# Reading a nanobody's interface with a stress responsive A/B barrel domain

A lysine sits on a loop just beyond one of the target's helices, and three side chains of the starting nanobody converge on it. The target is a stress responsive A/B barrel domain from Propionispira arboris. All structures and binding outcomes here come from computation, not measurement.

Target sequence: MIVNNVLLKLKNQDKNNINKAQGVLLSMKGKINILQDIQVEENVRPGKSTYDLLLITKYASLEDLDAYLTHPAHLEVAKYIGGVLDTQASFCYEIK

Starting nanobody: QVQLVESGGGLVQAGGTLKLSCAASGSTDNIIDMAWYRQAPGKQRELVASINPADITFYADSVKGRFTISKDNAENTLYLRMNSLKPEDTAVYYCKALRYVRRRLTDYWGQGTQVTVSS

In silico complex, binder last:
């Protein structure tokens, strides 16, 4: 199992903008059959060097992760996120 | 607790137009996606179109350019305008809402409305 983690920091960190981005990310649920799980967690301790959202996605393989990245439902969400995103960091690991 | 009521289905000739409506009531403040699904006899239920909080829409390839999803936030109503209808569009059409509250995702479904397209 592949677990991908993406930390997201928004250009505008107002609560409404963070909640909207969270909802947009979660709206992919059930539309991408190789996406086995999706979670979007809000940071409860914001500070100078912190991120706003943690996106956690799960796949059977790296091939399925690659298929997710090019899926039309993901591409449309990625366009929105790219427009509101200041910076991101990622960490992808495998559970054997 | 979200209730969804579809309307606007019926019988139409090929090439015709229908507009489906889905009225949402109850706890609608945390709906993060609304969608139309359809199920033809002997087939699996399939996603037709969806719209999210940023008004990002998604369409199945089979309906692109013919169907338009929209919503009226003031009325809590989802629409599907179906143009250039074909016999293969014959199905029961279902409204779905995805709600996110306290880290839980819940699907809500309407009872469906029949669309029949005759040649």
């Amino acid at each position: 199992m592949i677990v991908n983690n993406v930390l997201l920091k928004l250009k505008n960190q107002d609560k409404n903008n963070i909640n909207k981005a969270q909802g947009v990310l979660l709206s992919m649920k059930g539309k991408i059959n190789i996406l086995q799980d999706i979670q979007v967690e809000e940071n409860v301790r914001p500070g100078k060097s912190t991120y706003d959202l943690l996106l956690i996605t799960k796949y059977a393989s790296l091939e399925d992760l690659d298929a997710y990245l090019t899926h039309p439902a993901h591409l449309e969400v990625a366009k929105y996120i790219g427009g509101v995103l200041d910076t991101q960091a990622s960490f992808c690991y495998e559970i054997k | 607790q979200v209730q969804l009521v579809e309307s606007g289905g019926g019988l139409v000739q090929a090439g015709g137009t229908l507009k489906l409506s889905c009225a949402a009531s109850g706890s609608t403040d945390n709906i993060i996606d609304m969608a139309w699904y359809r199920q033809a006899p002997g087939k699996q239920r399939e996603l037709v179109a969806s719209i999210n909080p940023a008004d990002i829409t998604f369409y199945a390839d089979s309906v692109k350019g013919r169907f338009t999803i929209s919503k009226d936030n003031a009325e809590n109503t989802l629409y599907l305008r179906m143009n250039s209808l074909k016999p293969e569009d014959t199905a029961v059409y279902y409204c779905k809402a995805l709600r996110y509250v306290r880290r839980r995702l819940t699907d809500y479904w309407g009872q469906g409305t029949q669309v029949t397209v005759s040649s």

Numbering runs sequentially along each chain and follows no antibody scheme.

That lysine is the target's Lys31. It forms a salt bridge with the binder's Asp33, donates a hydrogen bond to Ser50 and lies against framework Leu47. The site also takes in a first helix (Lys20 to Ser27), a second helix (Pro72 to Tyr80), the loop residue Lys29 and a strand carrying Glu41. Of the binder's three recognition loops, CDR1 meets the first helix and Lys31, CDR2 spans both helices, and CDR3 reaches Leu26, Lys29 and Glu41.

## CDR2 and CDR1 against the helices and Lys31

A54I, placed in the starting design, shifts predicted binding unfavorably. Ala54 in CDR2 rests against the target's Tyr80. Isoleucine keeps that contact and reaches Lys20 and Val24, but the binder's neighboring Pro53 loses touch with Gly23 and Val24. The branched side chain may prop the loop away from the first helix.

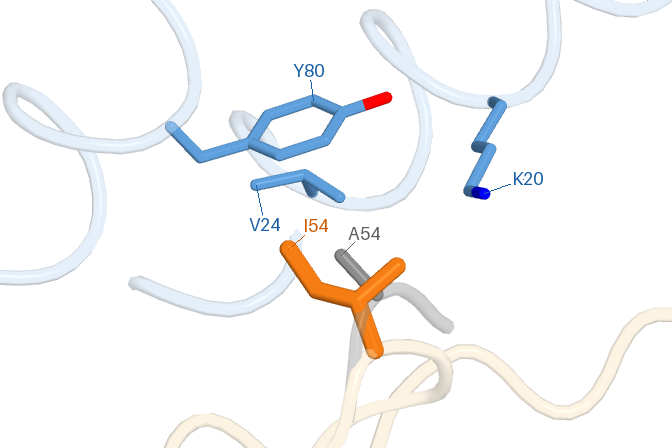
A54I beside the target's Lys20, Val24 and Tyr80, with the old side chain gray, the new one orange and target residues blue. Only one of the repeated predictions is pictured each time, with dashes for its possible hydrogen bonds; the text counts only contacts that most of the models share.

Following N52L and I56V together, the target is predicted to be bound far worse than by the starting design. In CDR2, Asn52 hydrogen-bonds to the target's Ser27, while Ile56 lies against Glu76 and Tyr80. The variant yields no reliable model of the complex. Leucine cannot make the hydrogen bond, which is a plausible cause, but the two replacements are not separated here.

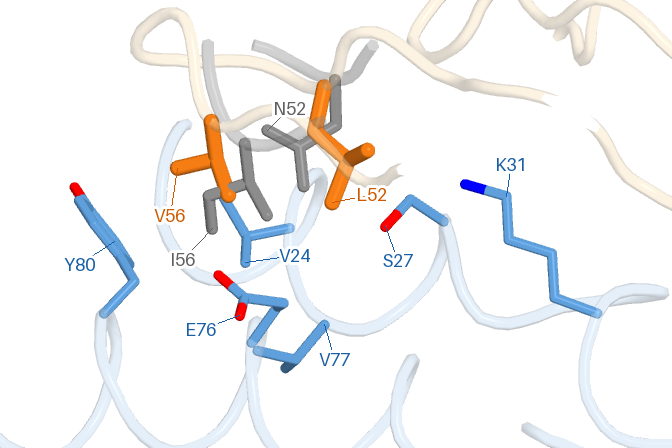
N52L and I56V with the target's Val24, Ser27, Lys31, Glu76, Val77 and Tyr80.

For the T28I variant, the prediction is an equivalent binder. Neither threonine nor isoleucine at this CDR1 position keeps any steady contact with the target, so the added hydrophobic surface has nothing to cover. The starting design stays in place.

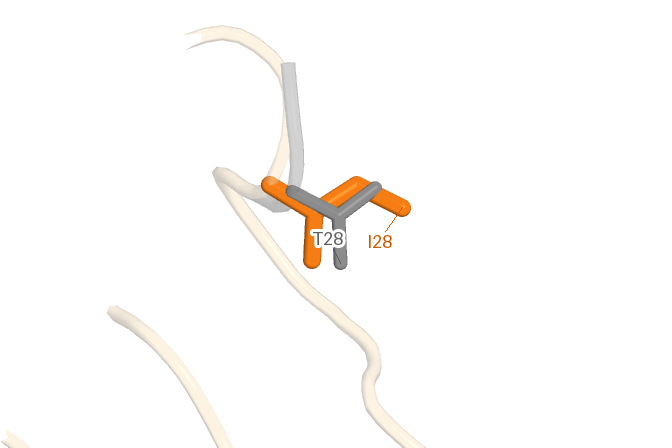
T28I, with no target residue near enough to be drawn.

D33N on the binder sends predicted binding far down. Asp33 in CDR1 touches the target's Ser27 and pairs with Lys31; with asparagine, the complex cannot be modelled with confidence. The two side chains are almost the same size and shape, which points to the negative charge as the important feature.

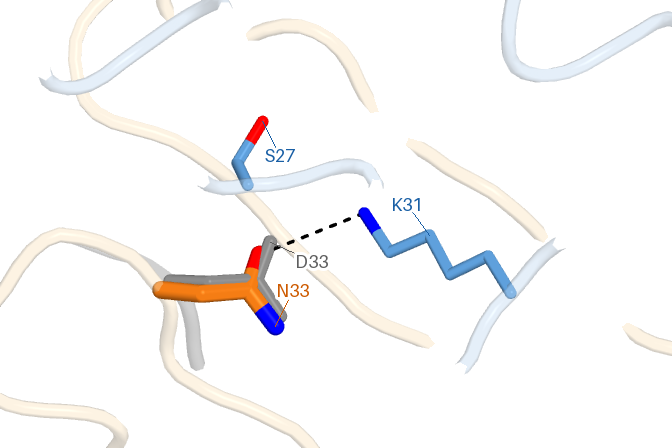
D33N beside the target's Ser27 and Lys31.

The binder with N30G and I56V is expected to bind more avidly than the starting design. Position 30 in CDR1 has no lasting target contact before or after, and the smaller Val56 still meets Glu76 and Tyr80. Elsewhere, the binder's Asn52 gains the target's Val24 and Ala54 gains Lys20, while Tyr100 leaves Gln22. Valine may let CDR2 settle closer, or glycine may ease the CDR1 backbone; neither can be credited alone. Both are carried forward in the best design so far.

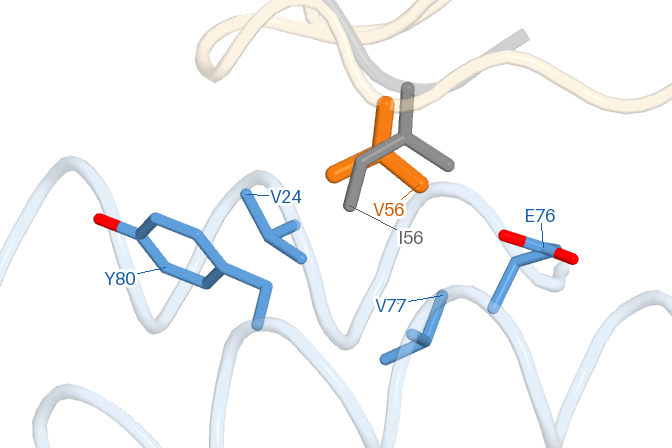
I56V among the target's Val24, Glu76, Val77 and Tyr80.

Computationally, the binder carrying N52Q compares very unfavorably with the best design so far. Glutamine still hydrogen-bonds to the target's Ser27, but lacks the contact that Asn52 makes with Val24. That difference seems small for so large a drop. The extra methylene probably fits poorly, suggesting that length matters here as well as hydrogen bonding.

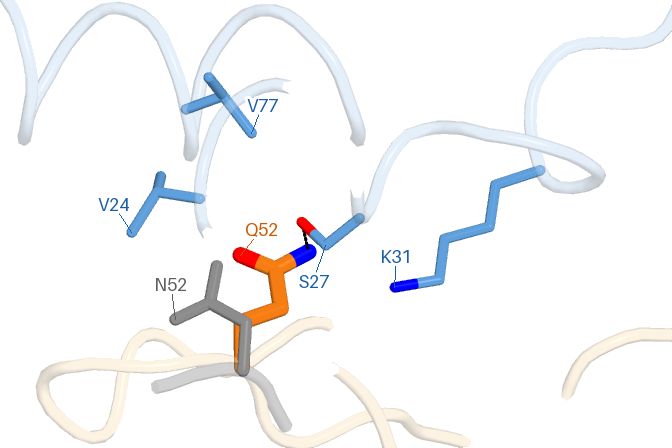
N52Q with the target's Val24, Ser27, Lys31 and Val77.

T28I, now placed in the design containing Gly30 and Val56, leaves predicted binding about where it was. Once again, neither side chain engages the target consistently, and the replacement is not kept.

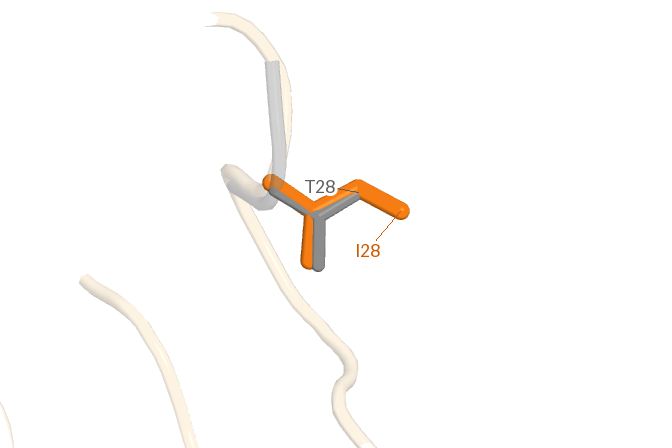
T28I in CDR1, where no target residue is close enough to show.

Following I32N and V56E, the target is predicted to be bound worse than by the best design so far. Ile32 in CDR1 covers the target's Gly23 and Leu26; asparagine hydrogen-bonds to the Gly23 backbone but gives up Leu26. Glu56 keeps Tyr80 and loses the target's Glu76, as might be expected of like charges. The binder's Asn52 also loses Val24 and Ser27, hydrogen bond included, while Asp107 gains a salt bridge with the target's Lys29. The new polar contacts apparently do not repay these losses, and either replacement could be responsible.

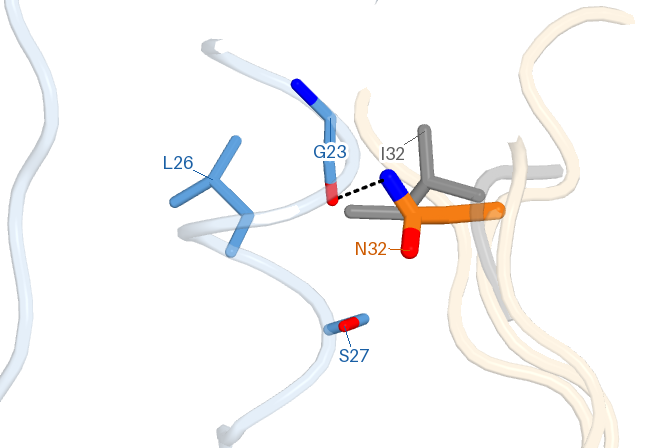
I32N beside the target's Gly23, Leu26 and Ser27.

## CDR3 at Leu26 and Lys29

For the L105F variant, the prediction is an improved binder. Leu105 in CDR3 lies against the target's Leu26 and Lys29, and phenylalanine keeps both partners. A broad ring may cover the leucine and the hydrocarbon stem of the lysine more fully. The binder's Arg103 also nestles against Glu41, although Pro53 slips off Val24. Phe105 joins the best design so far.

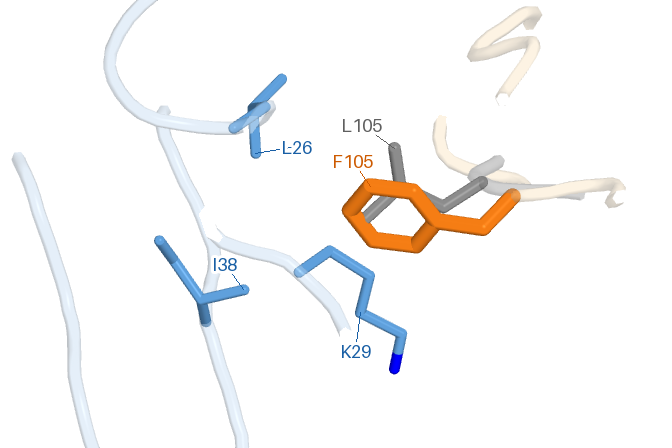
L105F with the target's Leu26, Lys29 and Ile38.

## Around the site, from Tyr80 to Glu41

A54D with V56L on the binder takes predicted binding far below the best design so far. Ala54 had touched the target's Lys20 and Tyr80, and Val56 had touched Glu76 and Tyr80; no dependable bound structure emerges for the variant. Aspartate might seem a natural partner for Lys20, but partly burying a charge is costly, and both replacements add bulk beside Tyr80. Their separate effects are unknown.

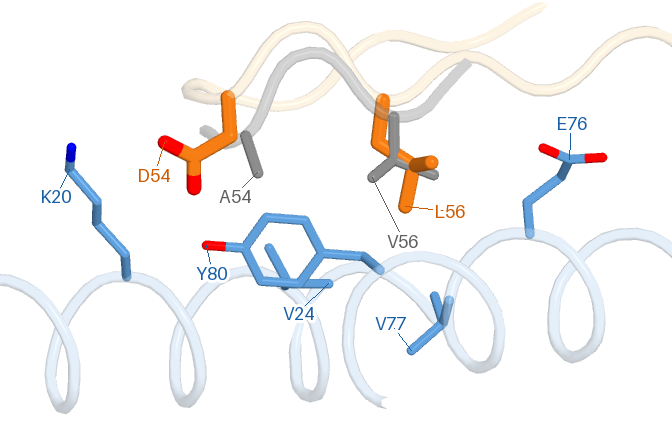
A54D and V56L with the target's Lys20, Val24, Glu76, Val77 and Tyr80.

The binder with D33L is expected to bind far less avidly than the best design so far. Leucine touches the target's Ser27 and Lys31 but cannot form aspartate's salt bridge. The binder's Leu47 also loses Lys31, and Arg103 sits less snugly on Glu41. As with asparagine, filling the space seems no substitute for balancing the lysine's charge.

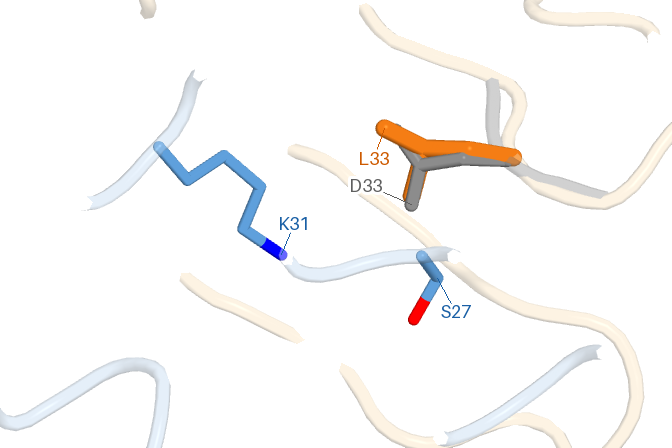
D33L next to the target's Ser27 and Lys31.

Computationally, the binder carrying T57L and R103L compares unfavorably with the best design so far. Position 57 in CDR2 only grazes the target's Glu76, whether it is threonine or leucine. Arg103 in CDR3 lies along Glu41 and forms a salt bridge with it, whereas leucine scarcely reaches that glutamate. The lost charge pair is the likelier cause, though an effect of T57L cannot be excluded.

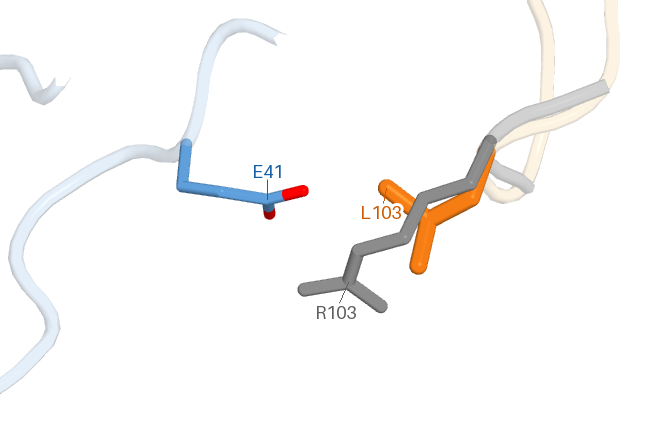
R103L beside the target's Glu41.

## The first helix and its adjoining loop

N52F, placed in the best design so far, shifts predicted binding very unfavorably. The ring touches the target's Ser27, Lys31 and Val77, but Asn52's hydrogen bond to Ser27 and its contact with Val24 disappear. The binder's Pro53 and Val56 pick up Val24, while Ile32 loses Gly23 and Ser50 loses its hydrogen bond to Lys31. The binder's Lys96 also ends up near Lys31, putting positive charges together. A large group here appears to disrupt the surrounding polar network.

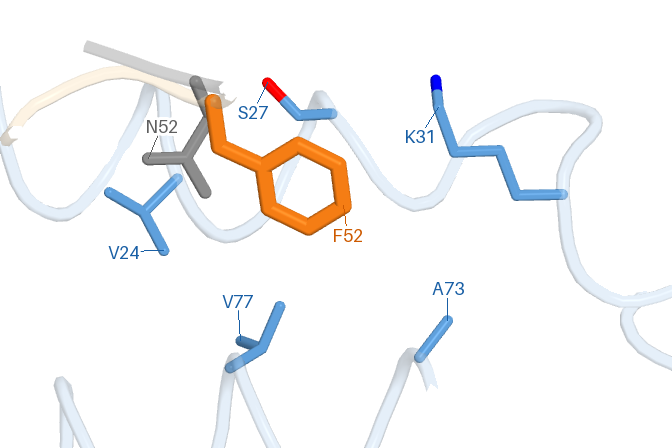
N52F among the target's Val24, Ser27, Lys31, Ala73 and Val77.

Following P53L, the target is predicted to be bound better than by the best design so far. Pro53 in CDR2 touches only the target's Gly23 at this stage, while leucine reaches Val24 as well. Glycine leaves an open patch on a helix, which a longer hydrophobic side chain can plausibly fill; removing proline may also relax the loop. The binder's Asn52 gives up Val24 and Arg103 loosens its packing against Glu41, but Leu53 is carried forward.

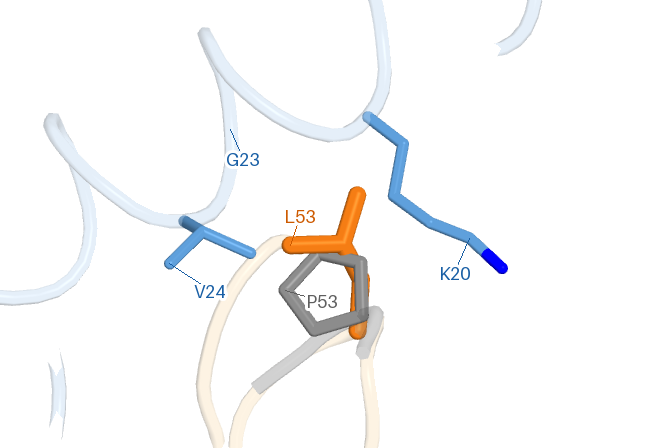
P53L with the target's Lys20, Gly23 and Val24.

For the D33I variant, the prediction is a severely impaired binder. Isoleucine keeps aspartate's contact with the target's Ser27 but makes none with Lys31. The binder's Leu47 loses Lys31 too, and Leu53 trades Val24 for Lys20. Amide and hydrocarbon replacements thus fare similarly at position 33, consistent with a need for the salt bridge.

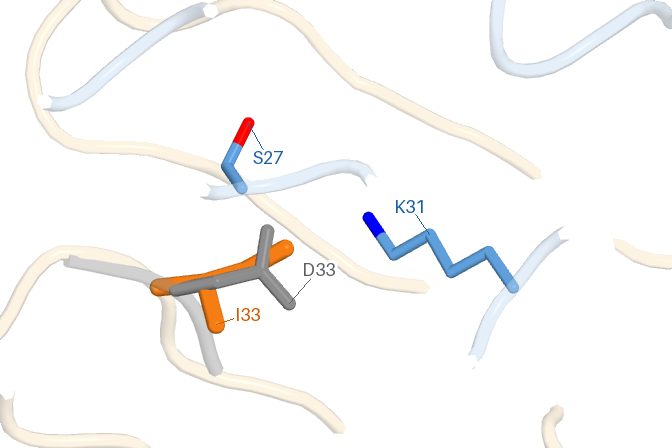
D33I beside the target's Ser27 and Lys31.

L98Q on the binder leaves predicted binding essentially flat. Leu98 in CDR3 leans on the target's Lys29, whereas glutamine hydrogen-bonds to that residue's backbone, and the binder's Leu53 gains Lys20. The polar contact seems to be worth about as much as the nonpolar one. The best design so far keeps Leu98.

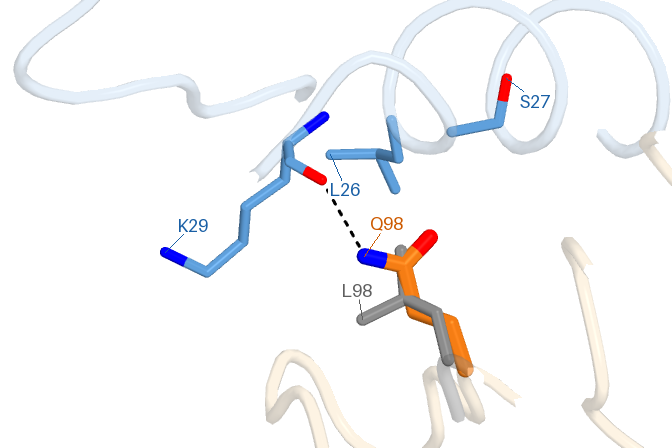
L98Q with the target's Leu26, Ser27 and Lys29.

## CDR2 at the second helix

The binder with T57D and F58P is expected to bind far less avidly than the best design so far. Aspartate loses Thr57's faint contact with the target's Glu76. Phe58 covers Pro72 and Ala73, while proline leaves both and merely brushes Glu76. The binder's Leu53 also moves from Val24 to Lys20, and Ala54 loses Lys20. Loss of the ring, backbone strain from proline and an added negative charge near Glu76 could all contribute.

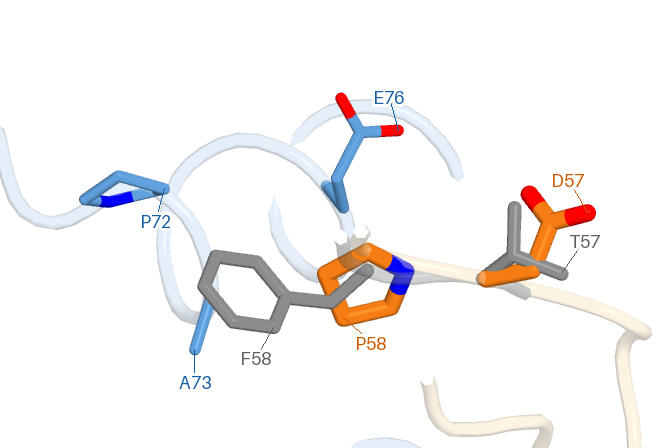
T57D and F58P with the target's Pro72, Ala73 and Glu76.

## The whole interface

The best design overall carries N30G, P53L, I56V and L105F. It is predicted to bind far better than the starting nanobody, and its interface is modelled with confidence.

Final nanobody: QVQLVESGGGLVQAGGTLKLSCAASGSTDGIIDMAWYRQAPGKQRELVASINLADVTFYADSVKGRFTISKDNAENTLYLRMNSLKPEDTAVYYCKALRYVRRRFTDYWGQGTQVTVSS

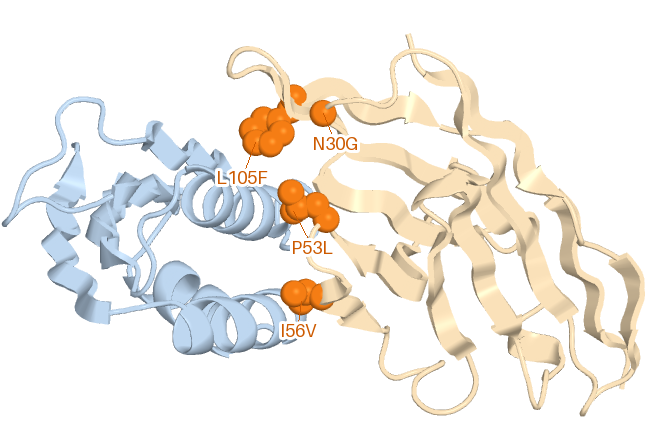
The final complex, with the target pale blue, the binder pale orange and the side chains that differ from the start shown as orange spheres.

The predictions favor a precise polar center. The binder's Asp33 supplies a negative charge for the target's Lys31, supported by Ser50 and Leu47, while Asn52 offers a short amide to Ser27. Every variant that changes position 33 or 52 fares far worse, even with a closely related side chain.

Around that center, the models favor well-fitted hydrophobic groups. The clearest gains are the binder's Leu53 over the target's Gly23 and Val24, and Phe105 over Leu26 and Lys29. Near the target's Tyr80, the preferred design has the small Ala54 and Val56. The binder's Ile32 at Gly23 and Leu26, Phe58 at Pro72 and Ala73, and positively charged Arg103 at Glu41 also look worth keeping, although each is tested only alongside another replacement. Positions 28 and 98 tolerate the alternatives tried.

The predictions argue against removing the charge at position 33, enlarging positions 52 or 54 and, less certainly, placing acidic side chains on the CDR2 face that meets Glu76 and Tyr80.